Scientist: The target is a helix-turn-helix transcriptional regulator from Bacillales, or possibly one domain of it: MSFKVHLSKLLGERKMKISDLVNATGLHRNGLSKLYNENTDGIKFETLEKICKALNCEIADLLEIILAIIKSNHISAAA

The starting minibinder is: SSIKEQIVKVMKKAVDKEIDATIEVLKKLGGVSKEAKNALNNAGDEGVDVFEKMLDDDDDDASSMLNKQKKMNKIVQKKVEKVLKAQQKAIKNQ

The predicted pose of the binder on its target:
Amino acid sequence: MSFKVHLSKLLGERKMKISDLVNATGLHRNGLSKLYNENTDGIKFETLEKICKALNCEIADLLEIILAIIKSNHISAAA
Amino acid sequence: SSIKEQIVKVMKKAVDKEIDATIEVLKKLGGVSKEAKNALNNAGDEGVDVFEKMLDDDDDDASSMLNKQKKMNKIVQKKVEKVLKAQQKAIKNQ
């Protein structure tokens, strides 16, 4: 997975349910449920913005990008 | 700042972290030249710049971002591999 969306963590920290976020954002429940379970292959930036506004958090709190630029065997060969 | 700018900042942070980790491993394995360190940082910066420019071309969503991230990652990987090969050759010639 090249990125994580930390929706379940942020809702848990705030003791909020998905239904609370539906009410606060107007977003579709099915879309939020997929995002909560990390079962999505895409999300619009507008959706990320609405969630961050509702949770009073920044994009960096919600979105984490995970990279693996170099394999360890390439580094060992360079030594 | 715009959502695009915030996404680029998150990407730059992730890339810088990976480049810094690579430099630290090289230091432990026998050192890293100033030239290699600069080349690695430049590879990271060039990748983030390509990613930012790709964000301007399409609809802004996470699926589009994922494809742009994969494309950027391949570019950076190739540049880093070139630096590592040059560093390895320099070490062998010492």
């Amino acid at each position: 997975m090249s990125f994580k969306v930390h929706l379940s963590k942020l809702l848990g920290e705030r003791k909020m349910k998905i239904s609370d976020l539906v009410n606060a954002t107007g977003l579709h429940r099915n879309g939020l449920s997929k995002l909560y379970n990390e079962n999505t292959d895409g999300i619009k930036f507008e959706t990320l913005e609405k969630i961050c506004k509702a949770l009073n958090c920044e994009i960096a709190d919600l979105l984490e990008i995970i990279l693996a630029i170099i394999k360890s065997n390439h580094i060992s060969a360079a030594a | 700042s715009s959502i695009k700018e915030q996404i680029v900042k998150v990407m730059k942070k992730a890339v810088d972290k990976e480049i810094d980790a690579t430099i630290e491993v090289l230091k432990k394995l026998g050192g890293v030249s100033k030239e290699a360190k600069n080349a690695l940082n430049n590879a990271g910066d060039e990748g983030v710049d390509v990613f930012e420019k790709m964000l301007d071309d399409d609809d802004d969503d996470a699926s589009s971002m994922l494809n742009k991230q994969k494309k950027m990652n391949k570019i950076v990987q190739k540049k880093v591999e070139k630096v590592l090969k040059a560093q390895q050759k320099a070490i062998k010639n010492q």

Where does it sit?

Colleague: Its first and third helices and a loop cover a largely hydrophobic site: target F3, F45, I59, L63 and I65, continuing along L67 to A79. All structures and outcomes here are computed predictions, not laboratory measurements.

Scientist: Binder D60 touches target F45, A62 meets target G42 and I43, and M65 contacts target F3, F45 and L63. Do D60->F, A62->V and M65->F strengthen or weaken the complex?

Colleague: Neither, by prediction, so the start remains the working design. F60 and V62 form backbone hydrogen bonds with target F45 and I43, while F65 trades target F3 and L63 for I65. Gains and losses may cancel.

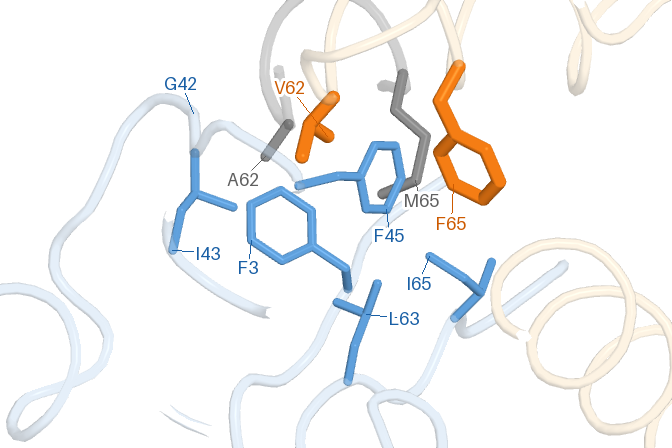
A62->V and M65->F near target F3, I43 and F45, with old side chains gray, new ones orange and target residues blue. Only one of the repeated predictions is pictured each time, with dashes for its possible hydrogen bonds; the discussion ignores those that don't recur across predictions.

Scientist: Binder Q6 rests on target I59, A14 on target I65 and L67, and L84 on target H74 and A78. Would Q6->M, A14->M and L84->M make binding worse or better?

Colleague: Worse, in the prediction. The binder has no reliable placement, so contacts cannot explain why.

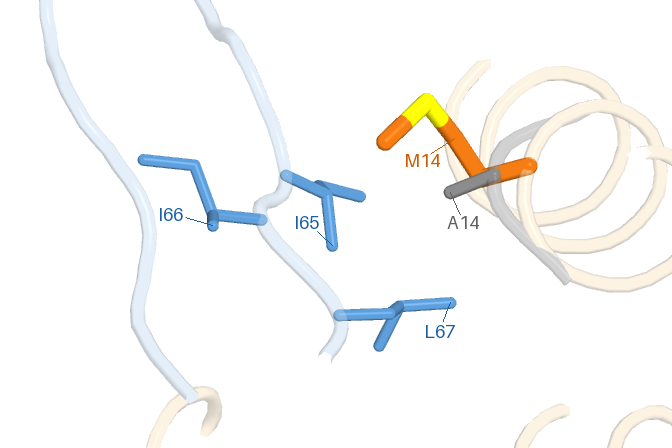
A14->M beside target I65, I66 and L67.

Scientist: Binder V25 touches target I75, L55 touches target F45, and L66 grazes target F3. Which way would binding move with V25->S, L55->E and L66->S?

Colleague: Upward, most likely, and this becomes the working design. S25 keeps target I75, E55 leaves the interface, and S66 hydrogen-bonds to target D41's backbone. Binder I7 also gains target I59 and L63. The new bond or that closer fit may help.

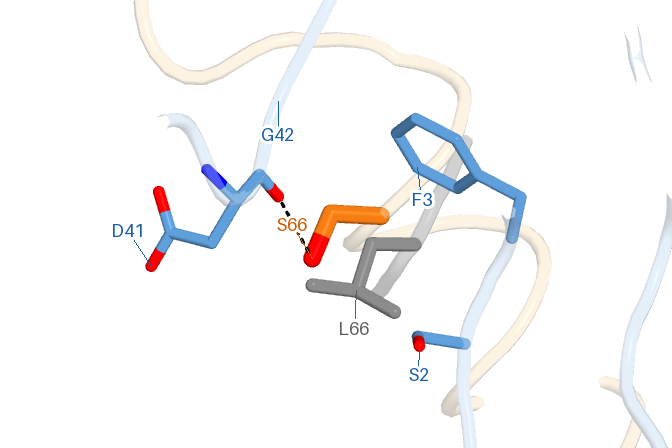
L66->S near target F3 and D41.

Scientist: Binder I7 now contacts target F45, I59 and L63, D60 brushes target K44, and E81 meets target H74. Do I7->G, D60->T and E81->S strengthen or weaken the complex?

Colleague: They are predicted to weaken it greatly, leaving its arrangement uncertain. Glycine removes a hydrophobic side chain and destabilizes helices, making it a plausible culprit.

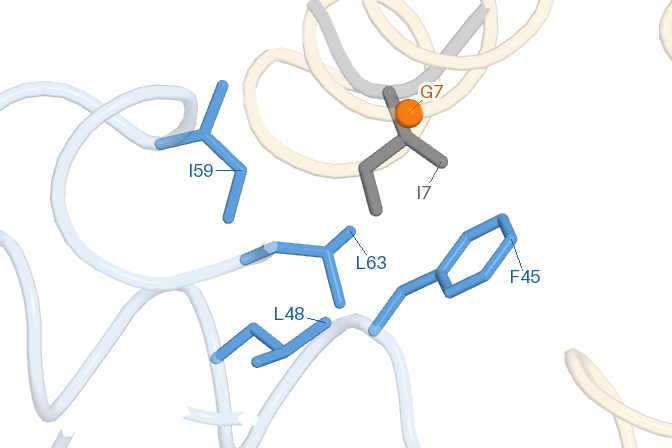
I7->G overlaid on the earlier pose, near target F45, I59 and L63.

Scientist: Binder I3 lies against target E49 and I59, and V15 against target L67. Worse or better with I3->Y and V15->T?

Colleague: Predicted binding is far worse, with no dependable pose. Tyrosine may be too bulky, or threonine too polar beside leucine.

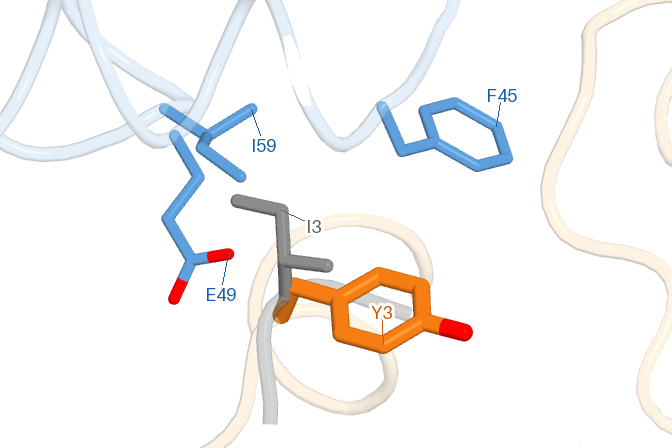
I3->Y near target F45, E49 and I59.

Scientist: Binder A14 touches target I65 and L67, A62 now lacks a stable partner, and M65 contacts target F3, I43, F45 and L63. Where do A14->Q, A62->P and M65->L take binding?

Colleague: Sharply upward in the prediction, giving a new working design. Q14 keeps both partners. P62 settles against target G42, I43 and K44, with a backbone hydrogen bond to I43, and L65 holds target F3, F45 and L63. Proline may stiffen the loop while leucine fills the hydrophobic patch with less flexibility than methionine, though their contributions aren't separable.

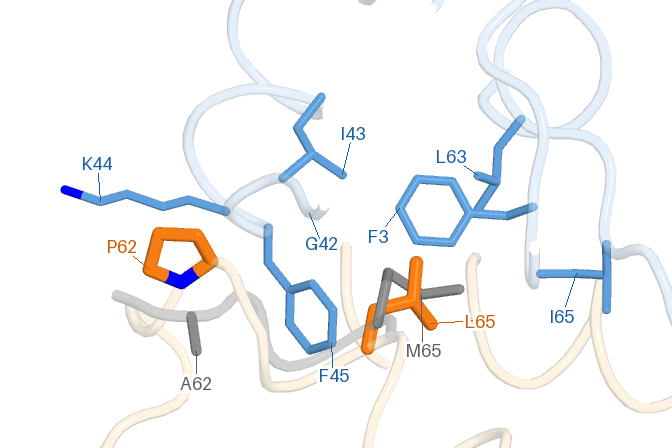
M65->L and A62->P near target F3, I43, F45 and L63.

Scientist: Binder V10 touches target A60, T22 touches target I70, and D60 sits near the like charge of target E46. Do V10->F, T22->M and D60->Q strengthen or weaken the complex?

Colleague: The predicted complex is much weaker, despite losing that repulsion. M22 adds target I75 and Q60 skims the surface, but F10 shifts to target I65 and binder I7 loses target L63. The ring may wedge the helix away.

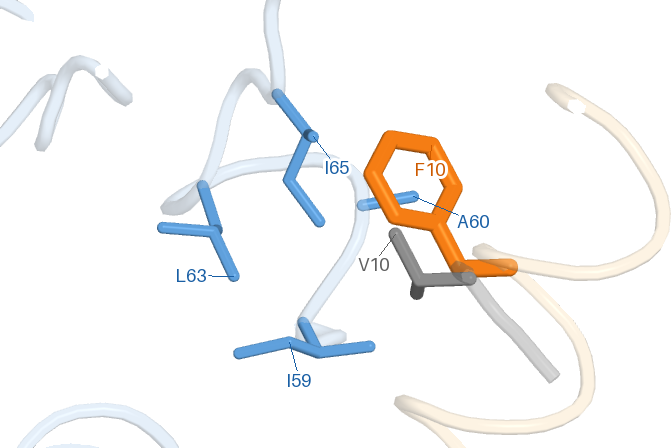
V10->F near target A60, L63 and I65.

Scientist: Binder L29 covers target I75 and A79. Q69 hydrogen-bonds to the target backbone at S2 and I66 and touches target L67. Would L29->F and Q69->E be worse or better?

Colleague: Far worse for predicted binding. F29 keeps its partners, but E69 retains only target S2. Glutamate cannot donate hydrogen bonds as glutamine does, and its charge probably suits these hydrophobic surroundings poorly.

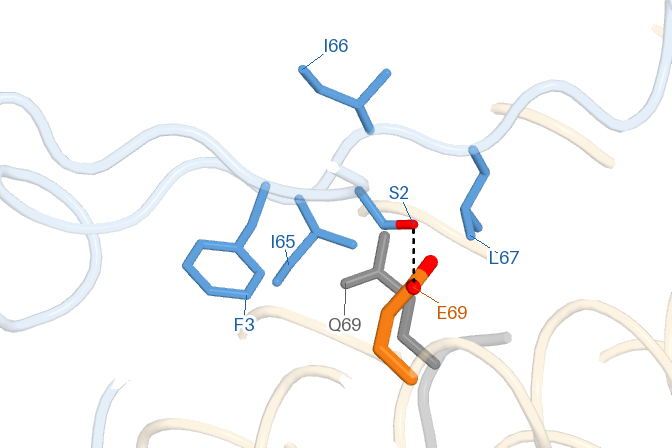
Q69->E near target S2, I66 and L67.

Scientist: Binder V10 rests on target A60, L29 on target I75 and A79, and I91 on target A79. Which direction with V10->N, L29->E and I91->L?

Colleague: Steeply downward, most likely. N10 makes only glancing contacts, while E29 and L91 disengage. Polar groups probably cover these nonpolar surfaces badly.

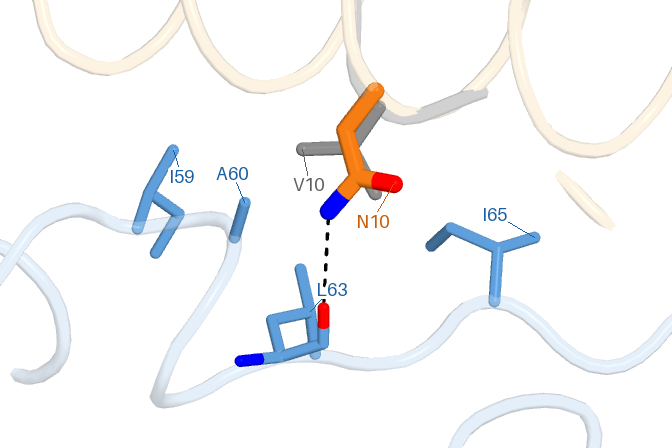
V10->N near target I59, A60 and I65.

Scientist: Binder T22 touches target I70, and Q69 has its hydrogen bonds to target S2 and I66. Do T22->I and Q69->I strengthen or weaken the complex?

Colleague: They strengthen it in the prediction, and the working design takes both. Binder I22 stays on target I70, while binder I69 gives up those bonds and lies against target S2, F3 and I65. Burying hydrophobic surface may be worth more here than the polar bonds.

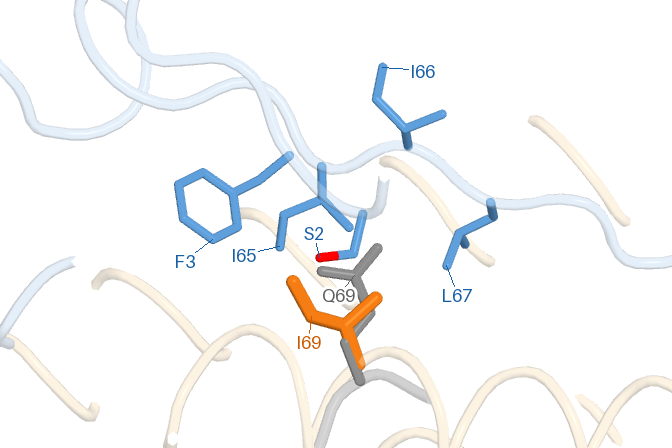
Q69->I near target S2, F3 and I65.

Scientist: Binder D61 has no lasting contact, and L65 holds target F3, F45 and L63. N73 touches target L67 and hydrogen-bonds to target A68's backbone. Worse or better with D61->Q, L65->V and N73->A?

Colleague: Much worse, as modelled. Q61 stays free, V65 loses target F3 and L63, and A73 touches only target M1. Valine may be too short for the patch, and alanine cannot supply asparagine's hydrogen bond.

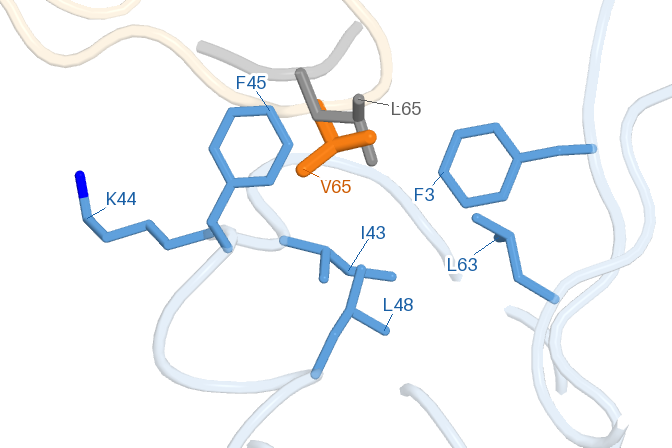
L65->V near target F3, F45 and L63.

Scientist: Binder L26 and L29 both cover target I75 and A79, and D60 is near target E46. Where would L26->I, L29->I and D60->K move binding?

Colleague: Probably nowhere, so the working design stands. I26 loses contact, I29 keeps both partners, and K60 only brushes target K44. One hydrophobic contact may suffice there, and removing the like-charge pairing brings no evident gain.

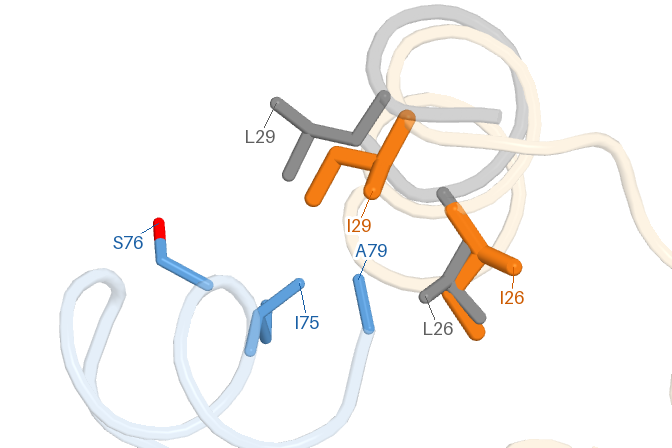
L29->I and L26->I near target I75 and A79.

Scientist: Binder P62 lies along target G42 to K44, L65 holds target F3, F45 and L63, and M72 touches target L67. Do P62->R, L65->K and M72->I strengthen or weaken the complex?

Colleague: A large weakening is predicted. R62 loses the backbone bond, K65 keeps only target F45, and I72 detaches. Burying lysine's charge in that patch is probably costly.

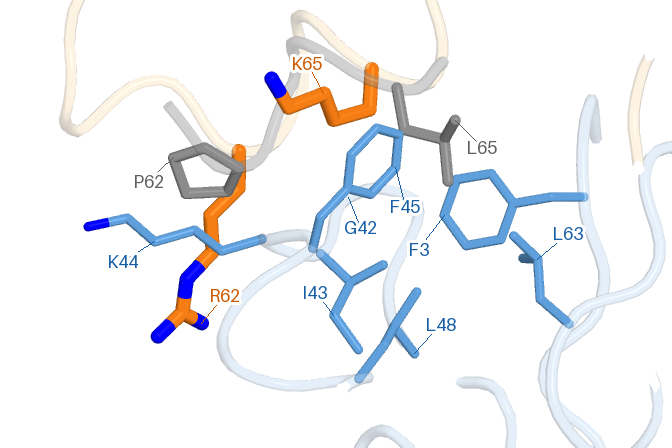
L65->K and P62->R near target F3, I43, F45 and L63.

Scientist: Binder M11 touches target I65 and L67, and V76 touches target I69. Would M11->F and V76->M be worse or better?

Colleague: Predicted binding is far worse. M76 keeps its partner, but F11 loses target L67, as does binder Q14, and binder V10 loses target I65. A rigid ring may disturb the fit that flexible methionine allows.

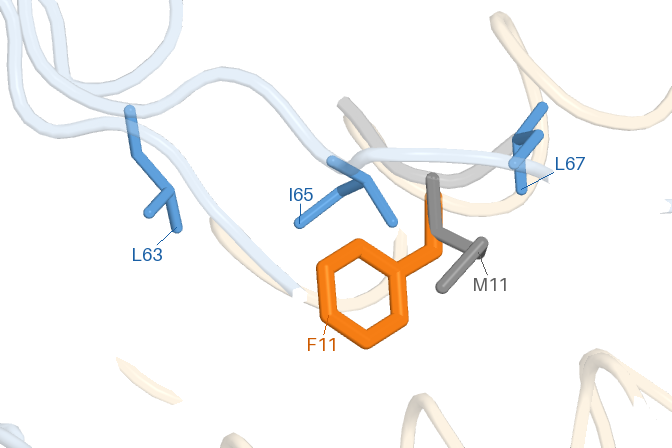
M11->F near target L63, I65 and L67.

Scientist: Binder D20 has no regular partner. Q88 touches target A77 and A78, hydrogen-bonding to A77's backbone. Which direction with D20->N and Q88->R?

Colleague: It most likely stays flat, and neither is kept. N20 remains free, and R88 keeps the contacts without the bond, suggesting that this peripheral bond matters little.

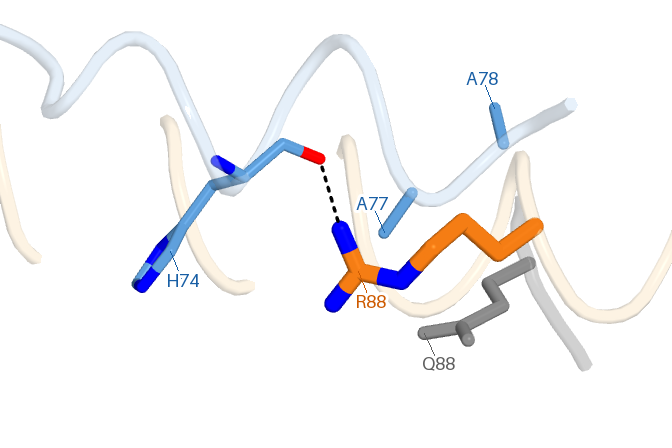
Q88->R near target A77 and A78.

Scientist: Binder I3 meets target E49 and I59, V10 meets target I59, A60 and I65, and L26 meets target I75 and A79. Do I3->M, V10->T and L26->E strengthen or weaken the complex?

Colleague: They weaken it greatly, by prediction. M3 adds target F45 and L48, and E26 hydrogen-bonds to target H74. But T10 keeps only target A60, and binder S25 and L29 lose target I75. The lost hydrophobic coverage probably outweighs the gains.

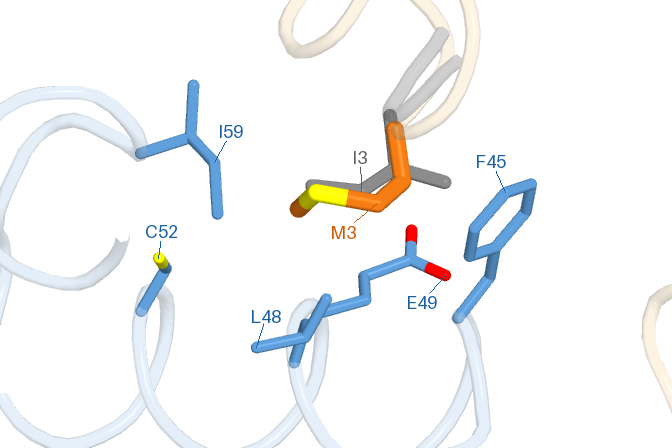
I3->M near target F45, L48, E49 and I59.

Scientist: Again, binder I3 touches target E49 and I59, P62 target G42 to K44, and L65 target F3, F45 and L63. Worse or better with I3->V, P62->L and L65->Q?

Colleague: Worse, the prediction says. V3 adds target F45, and L62 keeps the backbone bond and reaches target F3, L48 and L63, which might partly compensate for polar Q65 losing target L63. Proline's rigidity may also be missed.

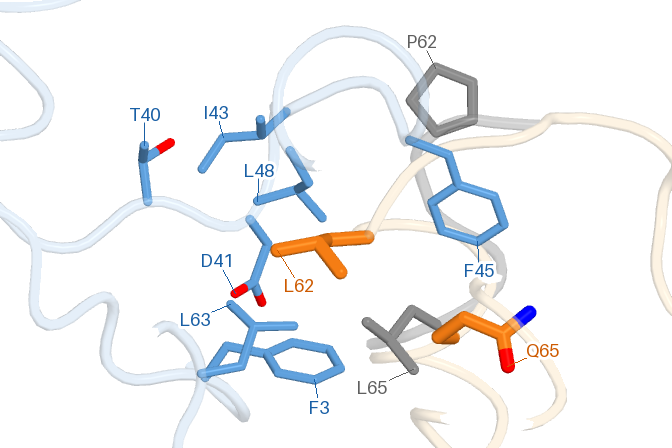
P62->L and L65->Q near target F3, I43 and L63, with the old binder overlaid on the new pose.

Scientist: Binder I22 touches target I70, L84 touches target I70 and A78, and Q87 grazes target A78. Where do I22->Y, L84->M and Q87->Y take binding?

Colleague: Probably nowhere, so the working design is unchanged. Y22 adds target I75 and H74, hydrogen-bonding to the latter's backbone. M84 and Y87 make no sustained contact, and binder S25 and L26 lose target I75, so tyrosine may merely replace its neighbors' contacts.

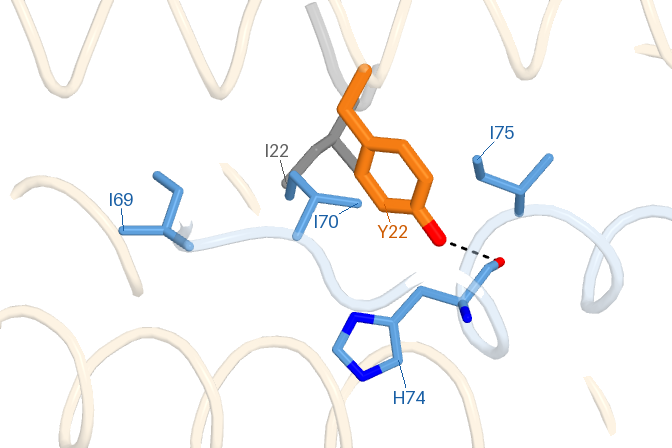
I22->Y near target I70, H74 and I75.

Scientist: Binder Q6 rests on target I59, L26 on target I75 and A79, and L84 on target I70 and A78. Do Q6->F, L26->K and L84->N strengthen or weaken the complex?

Colleague: The modelled complex is far weaker. F6 keeps target I59, but K26 disengages, N84 only skims target H74, and binder S25 and L29 lose target I75. Polar replacements probably loosen this hydrophobic end of the interface.

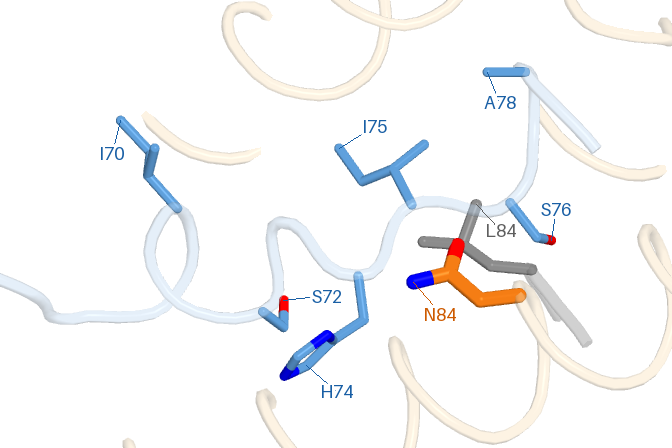
L84->N near target I70, H74 and A78.

Scientist: Which design is best overall?

Colleague: The one carrying A14->Q, T22->I, V25->S, L55->E, A62->P, M65->L, L66->S and Q69->I. It has a confident predicted interface and is expected to bind far better than the start: SSIKEQIVKVMKKQVDKEIDAIIESLKKLGGVSKEAKNALNNAGDEGVDVFEKMEDDDDDDPSSLSNKIKKMNKIVQKKVEKVLKAQQKAIKNQ

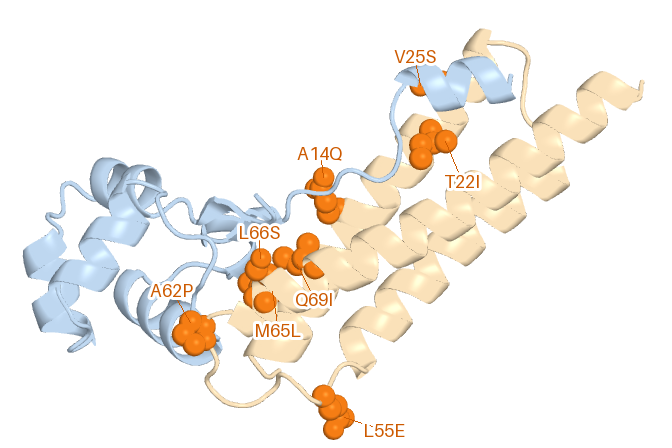
The final complex, with the target pale blue, the binder pale orange and side chains that differ from the start as orange spheres.

Scientist: So what does this target want?

Colleague: The predictions favor well-fitted aliphatic side chains, though swaps came in groups and individual roles are inferred. Around target F3, F45, L63 and I65, they favor leucine at binder 65 and isoleucine at 69, with proline at 62 setting the loop against target I43. Along target I59 to L67, they favor binder I3, I7, V10 and M11. Toward the target's tail, binder 22, 26, 29 and 84 supply hydrophobic cover for target I70, I75, A78 and A79, with some latitude in shape. Polar residues fit at binder 66 and 73, where they can hydrogen-bond to the target.

The predictions argue against charged or polar residues at binder 10, 26, 29 and 65, glutamate at 69, glycine at 7, and aromatic rings at 3, 10 and 11. A new hydrogen bond seems unlikely to repay lost hydrophobic coverage.